An arginine sat in the middle of this site, with acidic residues to one side and a patch of tyrosines and asparagines to the other. The target was a leucine-rich repeat domain-containing protein from Microcoleaceae, and the binder a nanobody. All structures were predictions, and every binding outcome was inferred from them rather than measured.

Target sequence: MSSLEPEITKTFTCFADWCLHKDSLSKEAKHTIDLLLEIAGTSDCEEADRILSNRTELDLSSNQITDISGLSPLANLTYLYLEDNQITDISGLSTLTNLTYFNLRYNQITDISGLSPFTNLTYLNLNYNQITDISGLSTLTNLTYLNLRDNQITDIGGLSTLTNLIKLILGNR

Starting nanobody, numbered sequentially along the chain: EVQLVESGGGLVQAGGSLRLSCVASGIDVRTAEIAWYRQPPGNERDWVATILKKSTRYADSVKGRFTVSRDNAKNTLYLQMNSLEPEDTATYYCWDERRFIWGQGTLVTVSS

Structure prediction before any mutation:
């Protein structure tokens, strides 16, 4: 039995690590790294790391993204646009706790328990996903805008803690 | 400064057509993510359609009858509405969700 290193991502601590090893990643993970290099405007991994690590805003919308694990080192992000992709798993983003604005609309997300650490969020858009359980949102008490429309939600009891909401958008497909 | 200005509303008979315009300033419609909403009399605003960078999405109630398009030279979005029904009577708005900017609306009345 081969001892593959799917945990390569566990030893990566900065974007340069992801960049230097991108050819050993899955095609889906490499796609995201290549997009980030395009945004940085350089193929030099150390320079790209410096540029990307200083960003507070990142727009990756409409890029056919499925694997977002390569974003994990970008901990200074406060605004992240990931709408109109093919994302199903957001667990790799747990390090991005400085996010205040997070747009995930038009994806294929089912499990949002991974959002519980994002307690600085004021804007969260989950419109047009495949979410059923929203209990993971109960910690996001700073939310002022939440869009959950066009999901499969049957119980909104988890929203009772969100007393700062100004705008709440609901409605299943 | 971002502004959205709708026009083209009016009175139309059932089965007819109208084209609404949403003229944008302060943003570039080539890459903008703008939605059309409508508010029937006495009701809440309902989503109609959204144009994204590389895709367009429609509410089930309007699929096949309504089409969104861009005119990049005029920095304008259009909503082409065909096969109109009395239930389509509403004030129609364009909306930039990222910037929280609404237009003023344009009234469409579909008579039977």
């Amino acid at each position: 039995m081969s001892s593959l290193e799917p945990e390569i991502t566990k030893t990566f601590t900065c974007f340069a690590d992801w960049c230097l090893h991108k050819d050993s990643l899955s095609k889906e993970a490499k796609h995201t790294i290549d997009l980030l290099l395009e945004i940085a405007g350089t193929s030099d991994c150390e320079e790209a790391d410096r540029i990307l690590s200083n960003r507070t805003e990142l727009d990756l919308s409409s890029n056919q993204i499925t694997d977002i694990s390569g974003l994990s080192p970008l901990a200074n992000l406060t605004y992240l646009y990931l709408e109109d992709n093919q994302i199903t798993d957001i667990s790799g983003l747990s390090t991005l706790t400085n996010l205040t604005y997070f747009n995930l609309r038009y994806n294929q997300i089912t499990d949002i328990s991974g959002l519980s650490p994002f307690t600085n969020l004021t804007y969260l858009n989950l419109n047009y996903n495949q979410i059923t359980d929203i209990s993971g949102l109960s910690t996001l008490t700073n939310l002022t805008y939440l869009n959950l429309r066009d999901n499969q939600i049957t119980d909104i009891g988890g929203l009772s803690t969100l007393t700062n909401l100004i705008k709440l958008i609901l409605g299943n497909r | 400064e971002v502004q959205l200005v709708e026009s083209g509303g009016g009175l139309v008979q059932a089965g007819g057509s109208l084209r609404l315009s949403c003229v944008a300033s302060g943003i570039d419609v080539r890459t903008a993510e703008i939605a059309w909403y409508r508010q029937p009399p006495g009701n809440e605003r309902d989503w109609v359609a959204t144009i994204l960078k590389k895709s367009t999405r429609y509410a089930d109630s309007v699929k096949g009858r309504f089409t969104v398009s861009r005119d990049n030279a005029k920095n304008t979005l259009y909503l082409q509405m065909n096969s109109l029904e009395p239930e389509d009577t509403a004030t129609y708005y364009c909306w930039d969700e990222r910037r929280f900017i609404w237009g003023q609306g344009t009234l469409v009345t579909v008579s039977s």

In the starting model, that target arginine, Arg105, formed salt bridges with the binder's Glu33 in CDR1 and Glu97 in CDR3. Also in CDR3, Arg98 paired with target Asp59 and Glu83, while CDR2 lay along target Ser62, Asp84 and Tyr106. This design was the first baseline, the running best against which each round was judged.

Round 1 combined p.Glu33His in CDR1 with p.Ser55Thr in CDR2, and the variant was predicted to bind much more weakly. Glu33 had paired with target Arg105, and Ser55 had hydrogen-bonded to target Asp84. No reliable pose emerged; losing the negative charge was a plausible cause, though neither substitution was isolated.

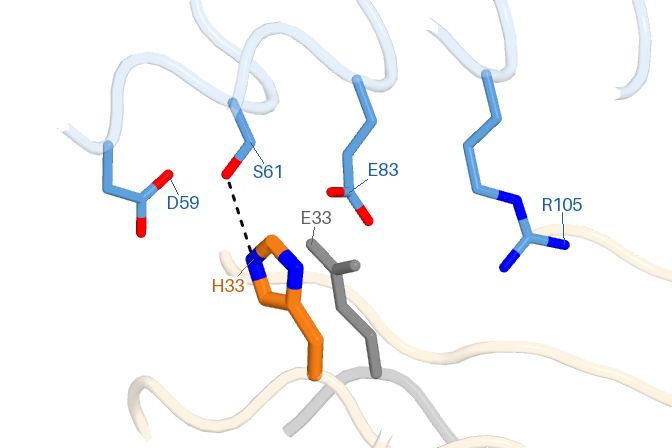
The p.Glu33His substitution near target Glu83 and Arg105, with the old side chain gray, the new one orange and target residues blue. Throughout, dashed lines are the polar contacts of just the one model drawn; the text goes by what most predictions agree on, which may be fewer bonds.

With p.Glu97Met alone in CDR3, the round 2 design was predicted to bind far more weakly. The glutamate had bridged to target Arg105 and hydrogen-bonded to target Asn125 and Tyr145. Methionine has similar reach but no carboxylate, which probably explained why the variant could not be placed confidently.

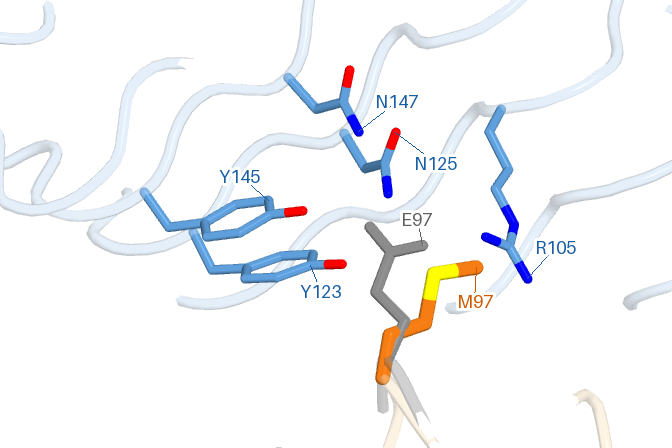
The p.Glu97Met variant overlaid on the earlier pose, with target Arg105, Asn125 and Tyr145.

Round 3 introduced p.Phe100Met in CDR3, giving a new baseline that was predicted to bind more tightly. Phenylalanine had rested against target Tyr123 and Tyr145; methionine kept the latter contact. Binder Glu97 gained packing against target Tyr145 and a hydrogen bond to target Asn147, and the backbone of binder Arg98 bonded to target Tyr101. A flexible side chain may have let the loop settle better.

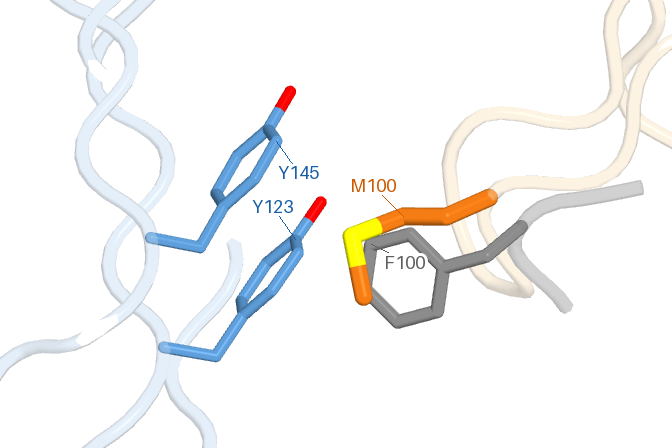
The p.Phe100Met substitution beside target Tyr123 and Tyr145.

In round 4, p.Glu33Asp in CDR1 and p.Lys54Arg in CDR2 produced a design predicted to bind more tightly, and both were carried forward. The shorter acid kept its salt bridge to target Arg105 and stopped pressing against target Glu83, although the like charges remained close. Binder Arg54 retained the lysine's contacts with target Ser62 and added a hydrogen bond to target Asn63. Either change could have helped.

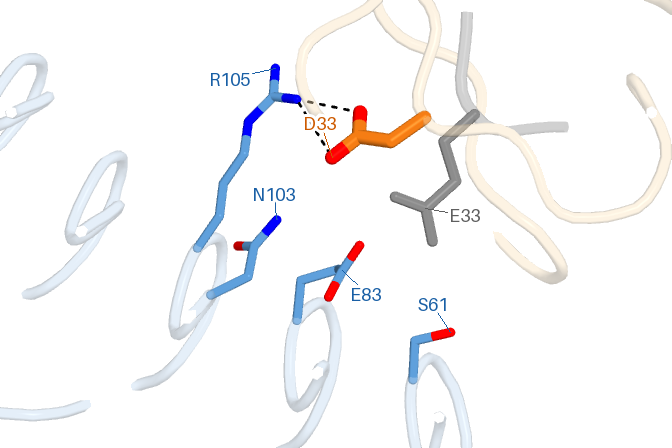
The p.Glu33Asp substitution with target Glu83 and Arg105.

Round 5 paired p.Leu52Asp in CDR2 with p.Arg98Lys in CDR3; the result was predicted to bind much more weakly and had no dependable pose. Leucine had lain against target Asp84 and Tyr106, so an acid there may have been repelled. Lysine kept the arginine's charge, but perhaps not its ability to span target Asp59, Ser61 and Glu83.

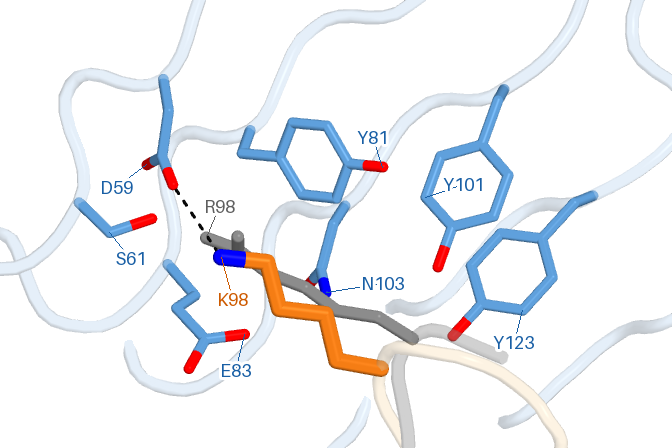
The p.Arg98Lys substitution among target Asp59, Ser61 and Glu83.

Carrying p.Thr50Val in CDR2 and p.Arg98Ser in CDR3, the round 6 variant was predicted to bind far more weakly. Valine still touched target Tyr106 but lacked the hydroxyl for threonine's hydrogen bonds to that residue and target Arg105. Serine gave up the salt bridges to target Asp59 and Glu83, and in a shifted pose its backbone bonded to target Lys167. The costs of the two losses could not be separated.

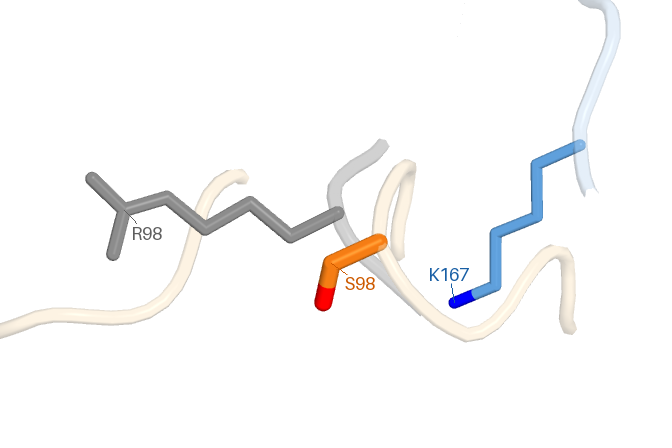
The p.Arg98Ser substitution near target Lys167, with the old binder overlaid on the new pose.

Round 7 made two CDR3 substitutions, p.Glu97Tyr and p.Met100Ile, and the design was predicted to bind much more weakly. A bulky neutral ring replaced the acid facing target Arg105, and a branched chain replaced the methionine, which by then touched both target Tyr123 and Tyr145. The pose was uncertain, but round 2 suggested that losing the acid could suffice.

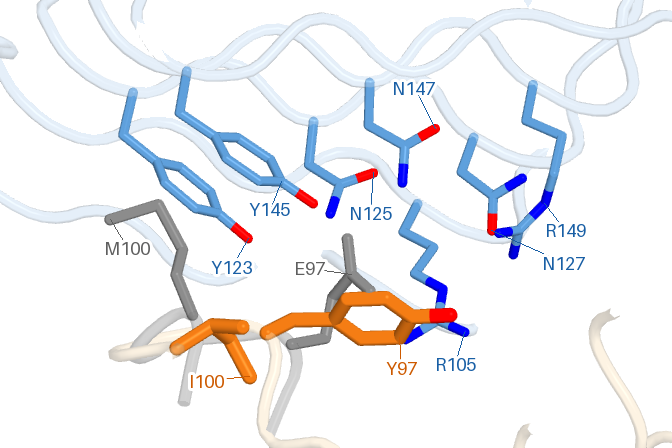
The p.Glu97Tyr and p.Met100Ile variant on the earlier pose, with target Arg105, Tyr123 and Tyr145.

In round 8, p.Arg57Ala in CDR2 accompanied p.Arg98Phe in CDR3, and the design was predicted to bind more tightly, becoming the baseline. Both arginines' salt bridges disappeared and the pose shifted. Alanine sat against target Asp84 and Tyr106, while phenylalanine packed against target Lys167 and bonded to it through the backbone. In the binder framework, Tyr37 and Trp47 gained hydrogen bonds to target Asp150 and Tyr106, respectively. The ring supplied packing that serine had lacked in round 6, but the partner substitutions differed, so it could not take sole credit.

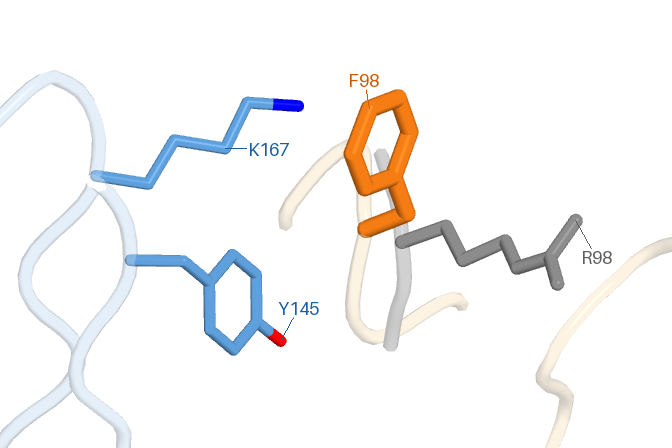
The p.Arg98Phe substitution near target Tyr145 and Lys167, with the old binder overlaid on the new pose.

The round 9 design, with p.Arg54His in CDR2 and p.Met100Arg in CDR3, was predicted to bind far more weakly and could not be positioned reliably. In the shifted baseline, Arg54 paired with target Asp59 and Met100 touched target Ile169. A mostly neutral histidine probably lost the salt bridge, while the new arginine would have put charge at a hydrophobic contact.

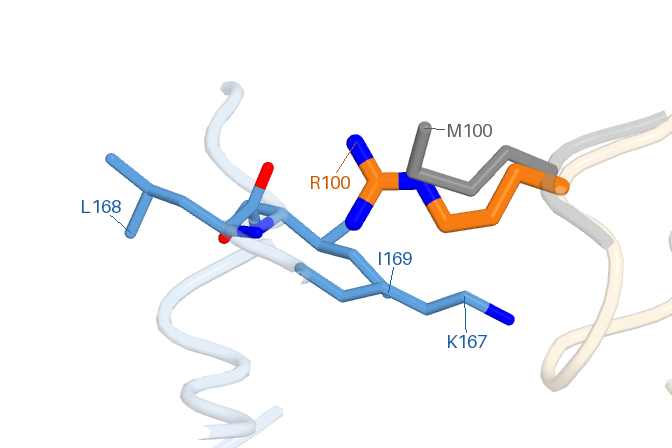
The p.Met100Arg substitution on the earlier pose, beside target Lys167 and Ile169.

Round 10 joined the CDR2 reversion p.Ala57Arg to p.Glu97Asn in CDR3, yielding a variant predicted to bind much more weakly, with no trustworthy pose. Asparagine could hydrogen-bond but could not form a salt bridge with target Arg105. Arginine also may no longer have fitted where alanine met target Asp84 and Tyr106.

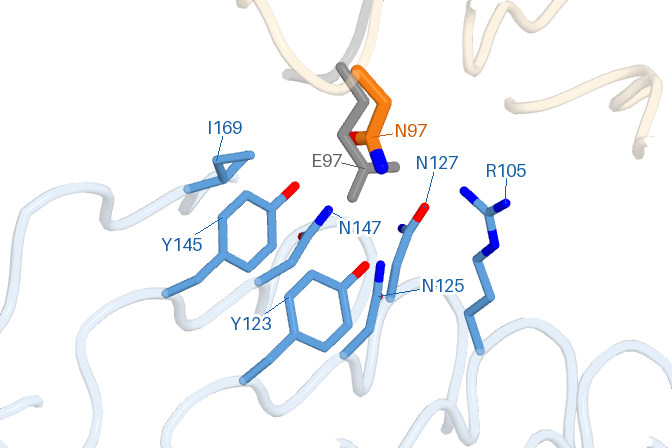
The p.Glu97Asn substitution on the earlier pose, with target Arg105, Asn125 and Asn147.

Round 11 repeated p.Ala57Arg alongside p.Glu97Asp, and this too was predicted to bind far more weakly. Aspartate preserved the charge but may have been too short to connect target Arg105, Asn125, Tyr145 and Asn147. With the pose unresolved and the arginine also present, that explanation remained tentative.

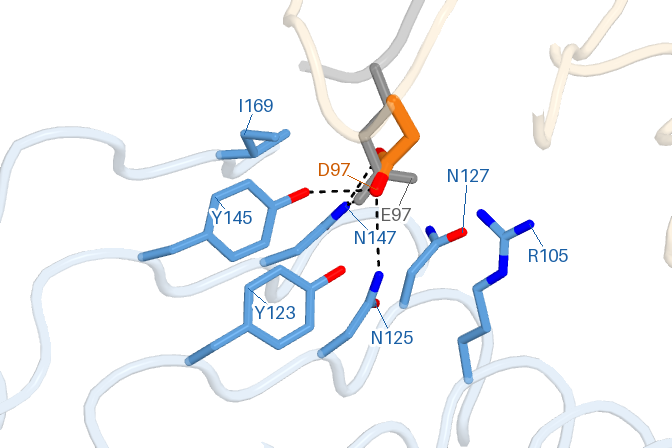
The p.Glu97Asp substitution among target Arg105, Asn125, Tyr145 and Asn147.

After p.Ala57Phe in CDR2 and p.Met100Ala in CDR3, the round 12 nanobody was predicted to bind much more weakly. It found no convincing placement. The ring may have crowded target Asp84 and Tyr106, and alanine probably could not reach target Ile169 as methionine had.

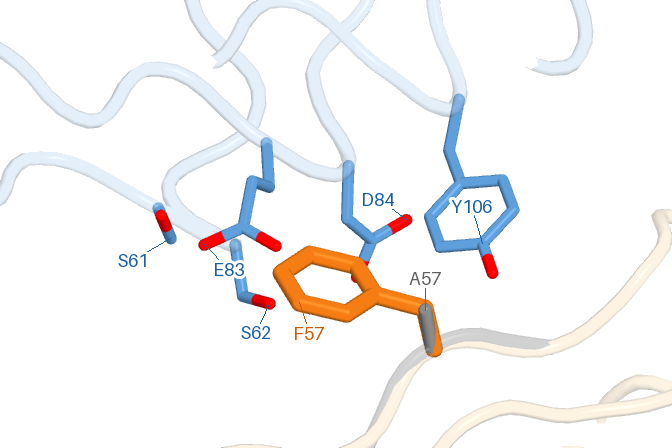
The p.Ala57Phe substitution on the earlier pose, next to target Asp84 and Tyr106.

Round 13 tested p.Ala57Val in CDR2 with p.Phe98Leu in CDR3, a combination predicted to bind far more weakly. Valine kept alanine's contacts. Leucine retained the backbone bond to target Lys167 but leaned on target Tyr145 instead, and binder Trp102 lost contact with target Arg149. These modest changes did not readily explain so large a drop.

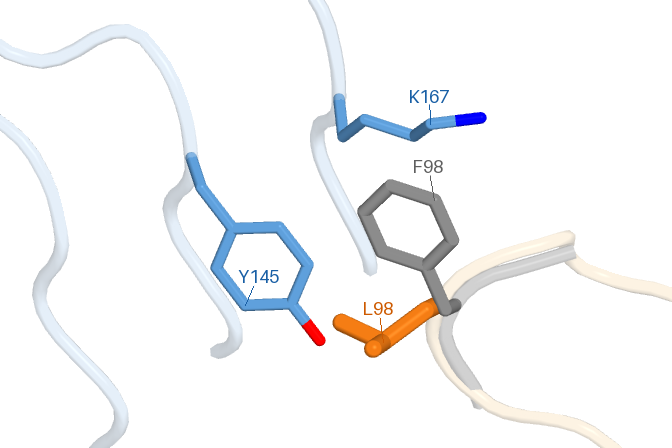
The p.Phe98Leu substitution with target Tyr145 and Lys167.

In round 14, CDR3 received p.Glu97Ser and p.Phe98Tyr, and the design was predicted to bind much more weakly. Serine was probably too short and lacked the charge to maintain the network around target Arg105. Without a credible pose, the effect of adding a hydroxyl to the ring beside target Lys167 was unknown.

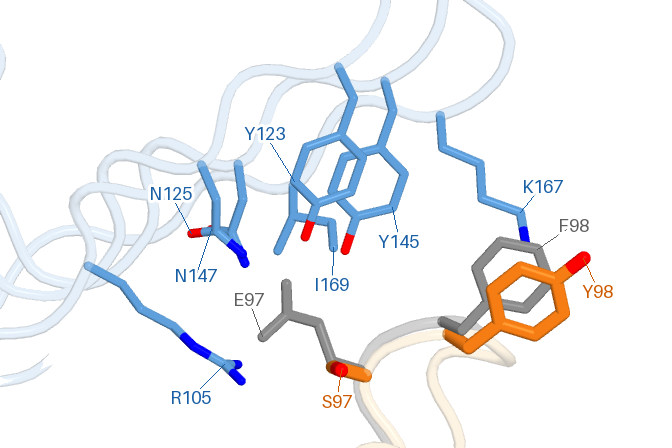
The p.Glu97Ser and p.Phe98Tyr variant on the earlier pose, with target Arg105, Tyr145 and Lys167.

Round 15 placed p.Ser55Asp and p.Ala59Lys in CDR2, and the variant was predicted to bind far more weakly. Serine had hydrogen-bonded to target Ser62, whereas alanine had only grazed target Tyr128. The new contacts were uncertain, though an added acid may have been unwelcome near the target's acidic patch.

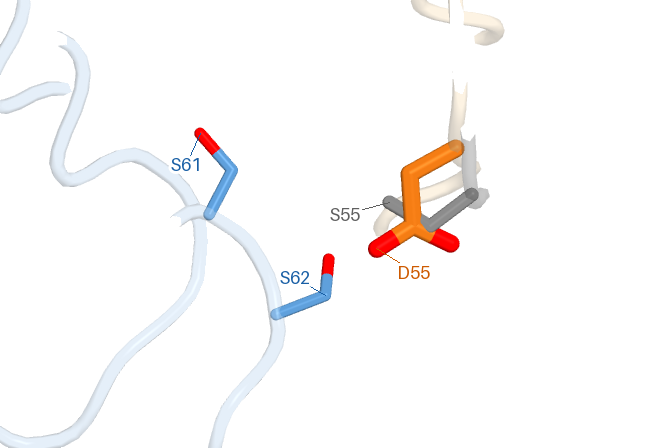
The p.Ser55Asp substitution on the earlier pose, beside target Ser61 and Ser62.

The single CDR1 substitution of round 16, p.Asp33Leu, gave a design predicted to bind much more weakly, with no settled pose. Aspartate's contact had been its salt bridge to target Arg105. Leucine is similarly branched but nonpolar, pointing to the carboxylate as the important feature.

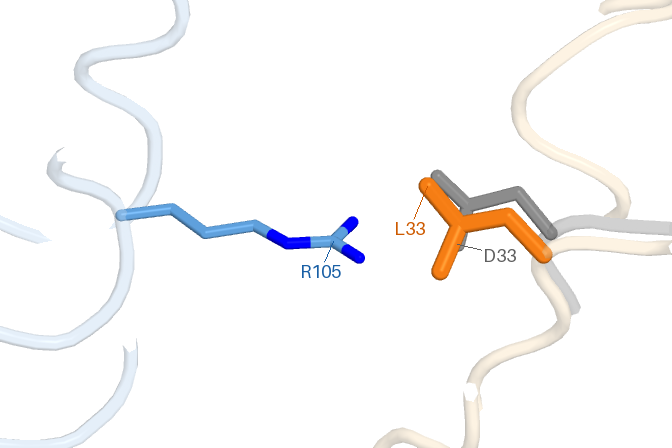
The p.Asp33Leu variant on the earlier pose, with target Arg105.

Round 17 changed CDR2 through p.Leu52Ile and p.Ser55His, and the nanobody was predicted to bind far more weakly. Leucine had rested on target Glu83, and serine had bonded to target Ser62. Altered branching or added bulk may have disturbed that fit, but no reliable pose showed how.

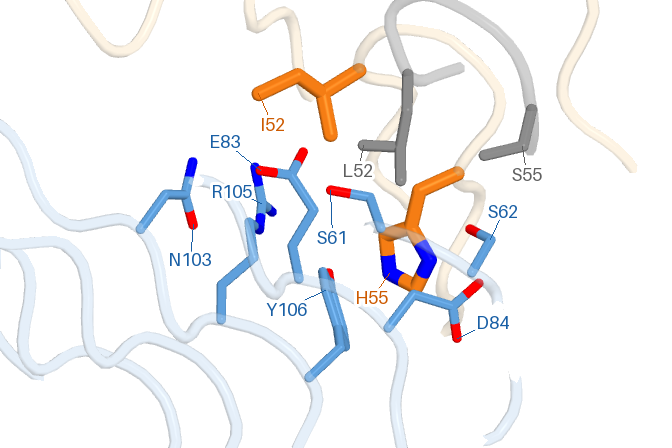
The p.Leu52Ile and p.Ser55His substitutions near target Ser62, Glu83 and Asp84.

The best design overall came from round 8 and carried p.Glu33Asp, p.Lys54Arg, p.Arg57Ala, p.Arg98Phe and p.Phe100Met. It was predicted to bind much more tightly than the start, with moderate confidence in its modelled interface.

Final sequence: EVQLVESGGGLVQAGGSLRLSCVASGIDVRTADIAWYRQPPGNERDWVATILKRSTAYADSVKGRFTVSRDNAKNTLYLQMNSLEPEDTATYYCWDEFRMIWGQGTLVTVSS

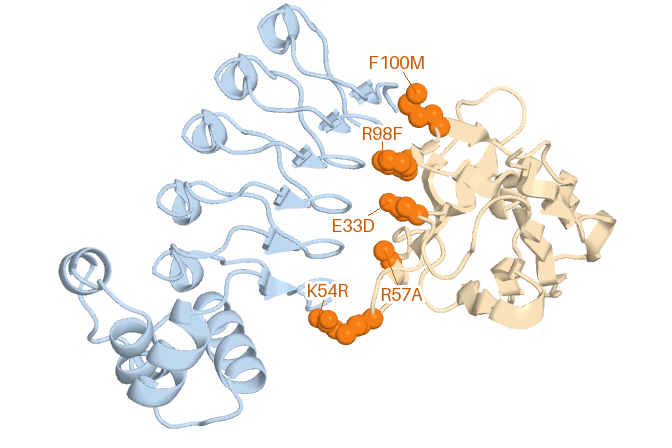
The final complex, with the target pale blue, the binder pale orange and side chains that differ from the start as orange spheres.

Above all, the predictions favored two binder acids facing target Arg105: Asp33, and Glu97, which also reached target Asn125, Tyr145 and Asn147. Replacing either alone with a nonpolar residue was very costly. Methionine at binder position 100 was the only gain shown in isolation. Paired substitutions gave less direct support to the binder's Phe98 against target Lys167, small Ala57 against target Tyr106, and Arg54 opposite target Asp59, with binder Thr50, Leu52 and Ser55 left intact. Framework Tyr37, Asp46, Trp47 and Trp102 extended the interface but were never varied. The predictions argued against neutralizing either acid and, more tentatively, against new acids in CDR2, bulk at binder positions 55 and 57 in the final pose, or charge at position 100.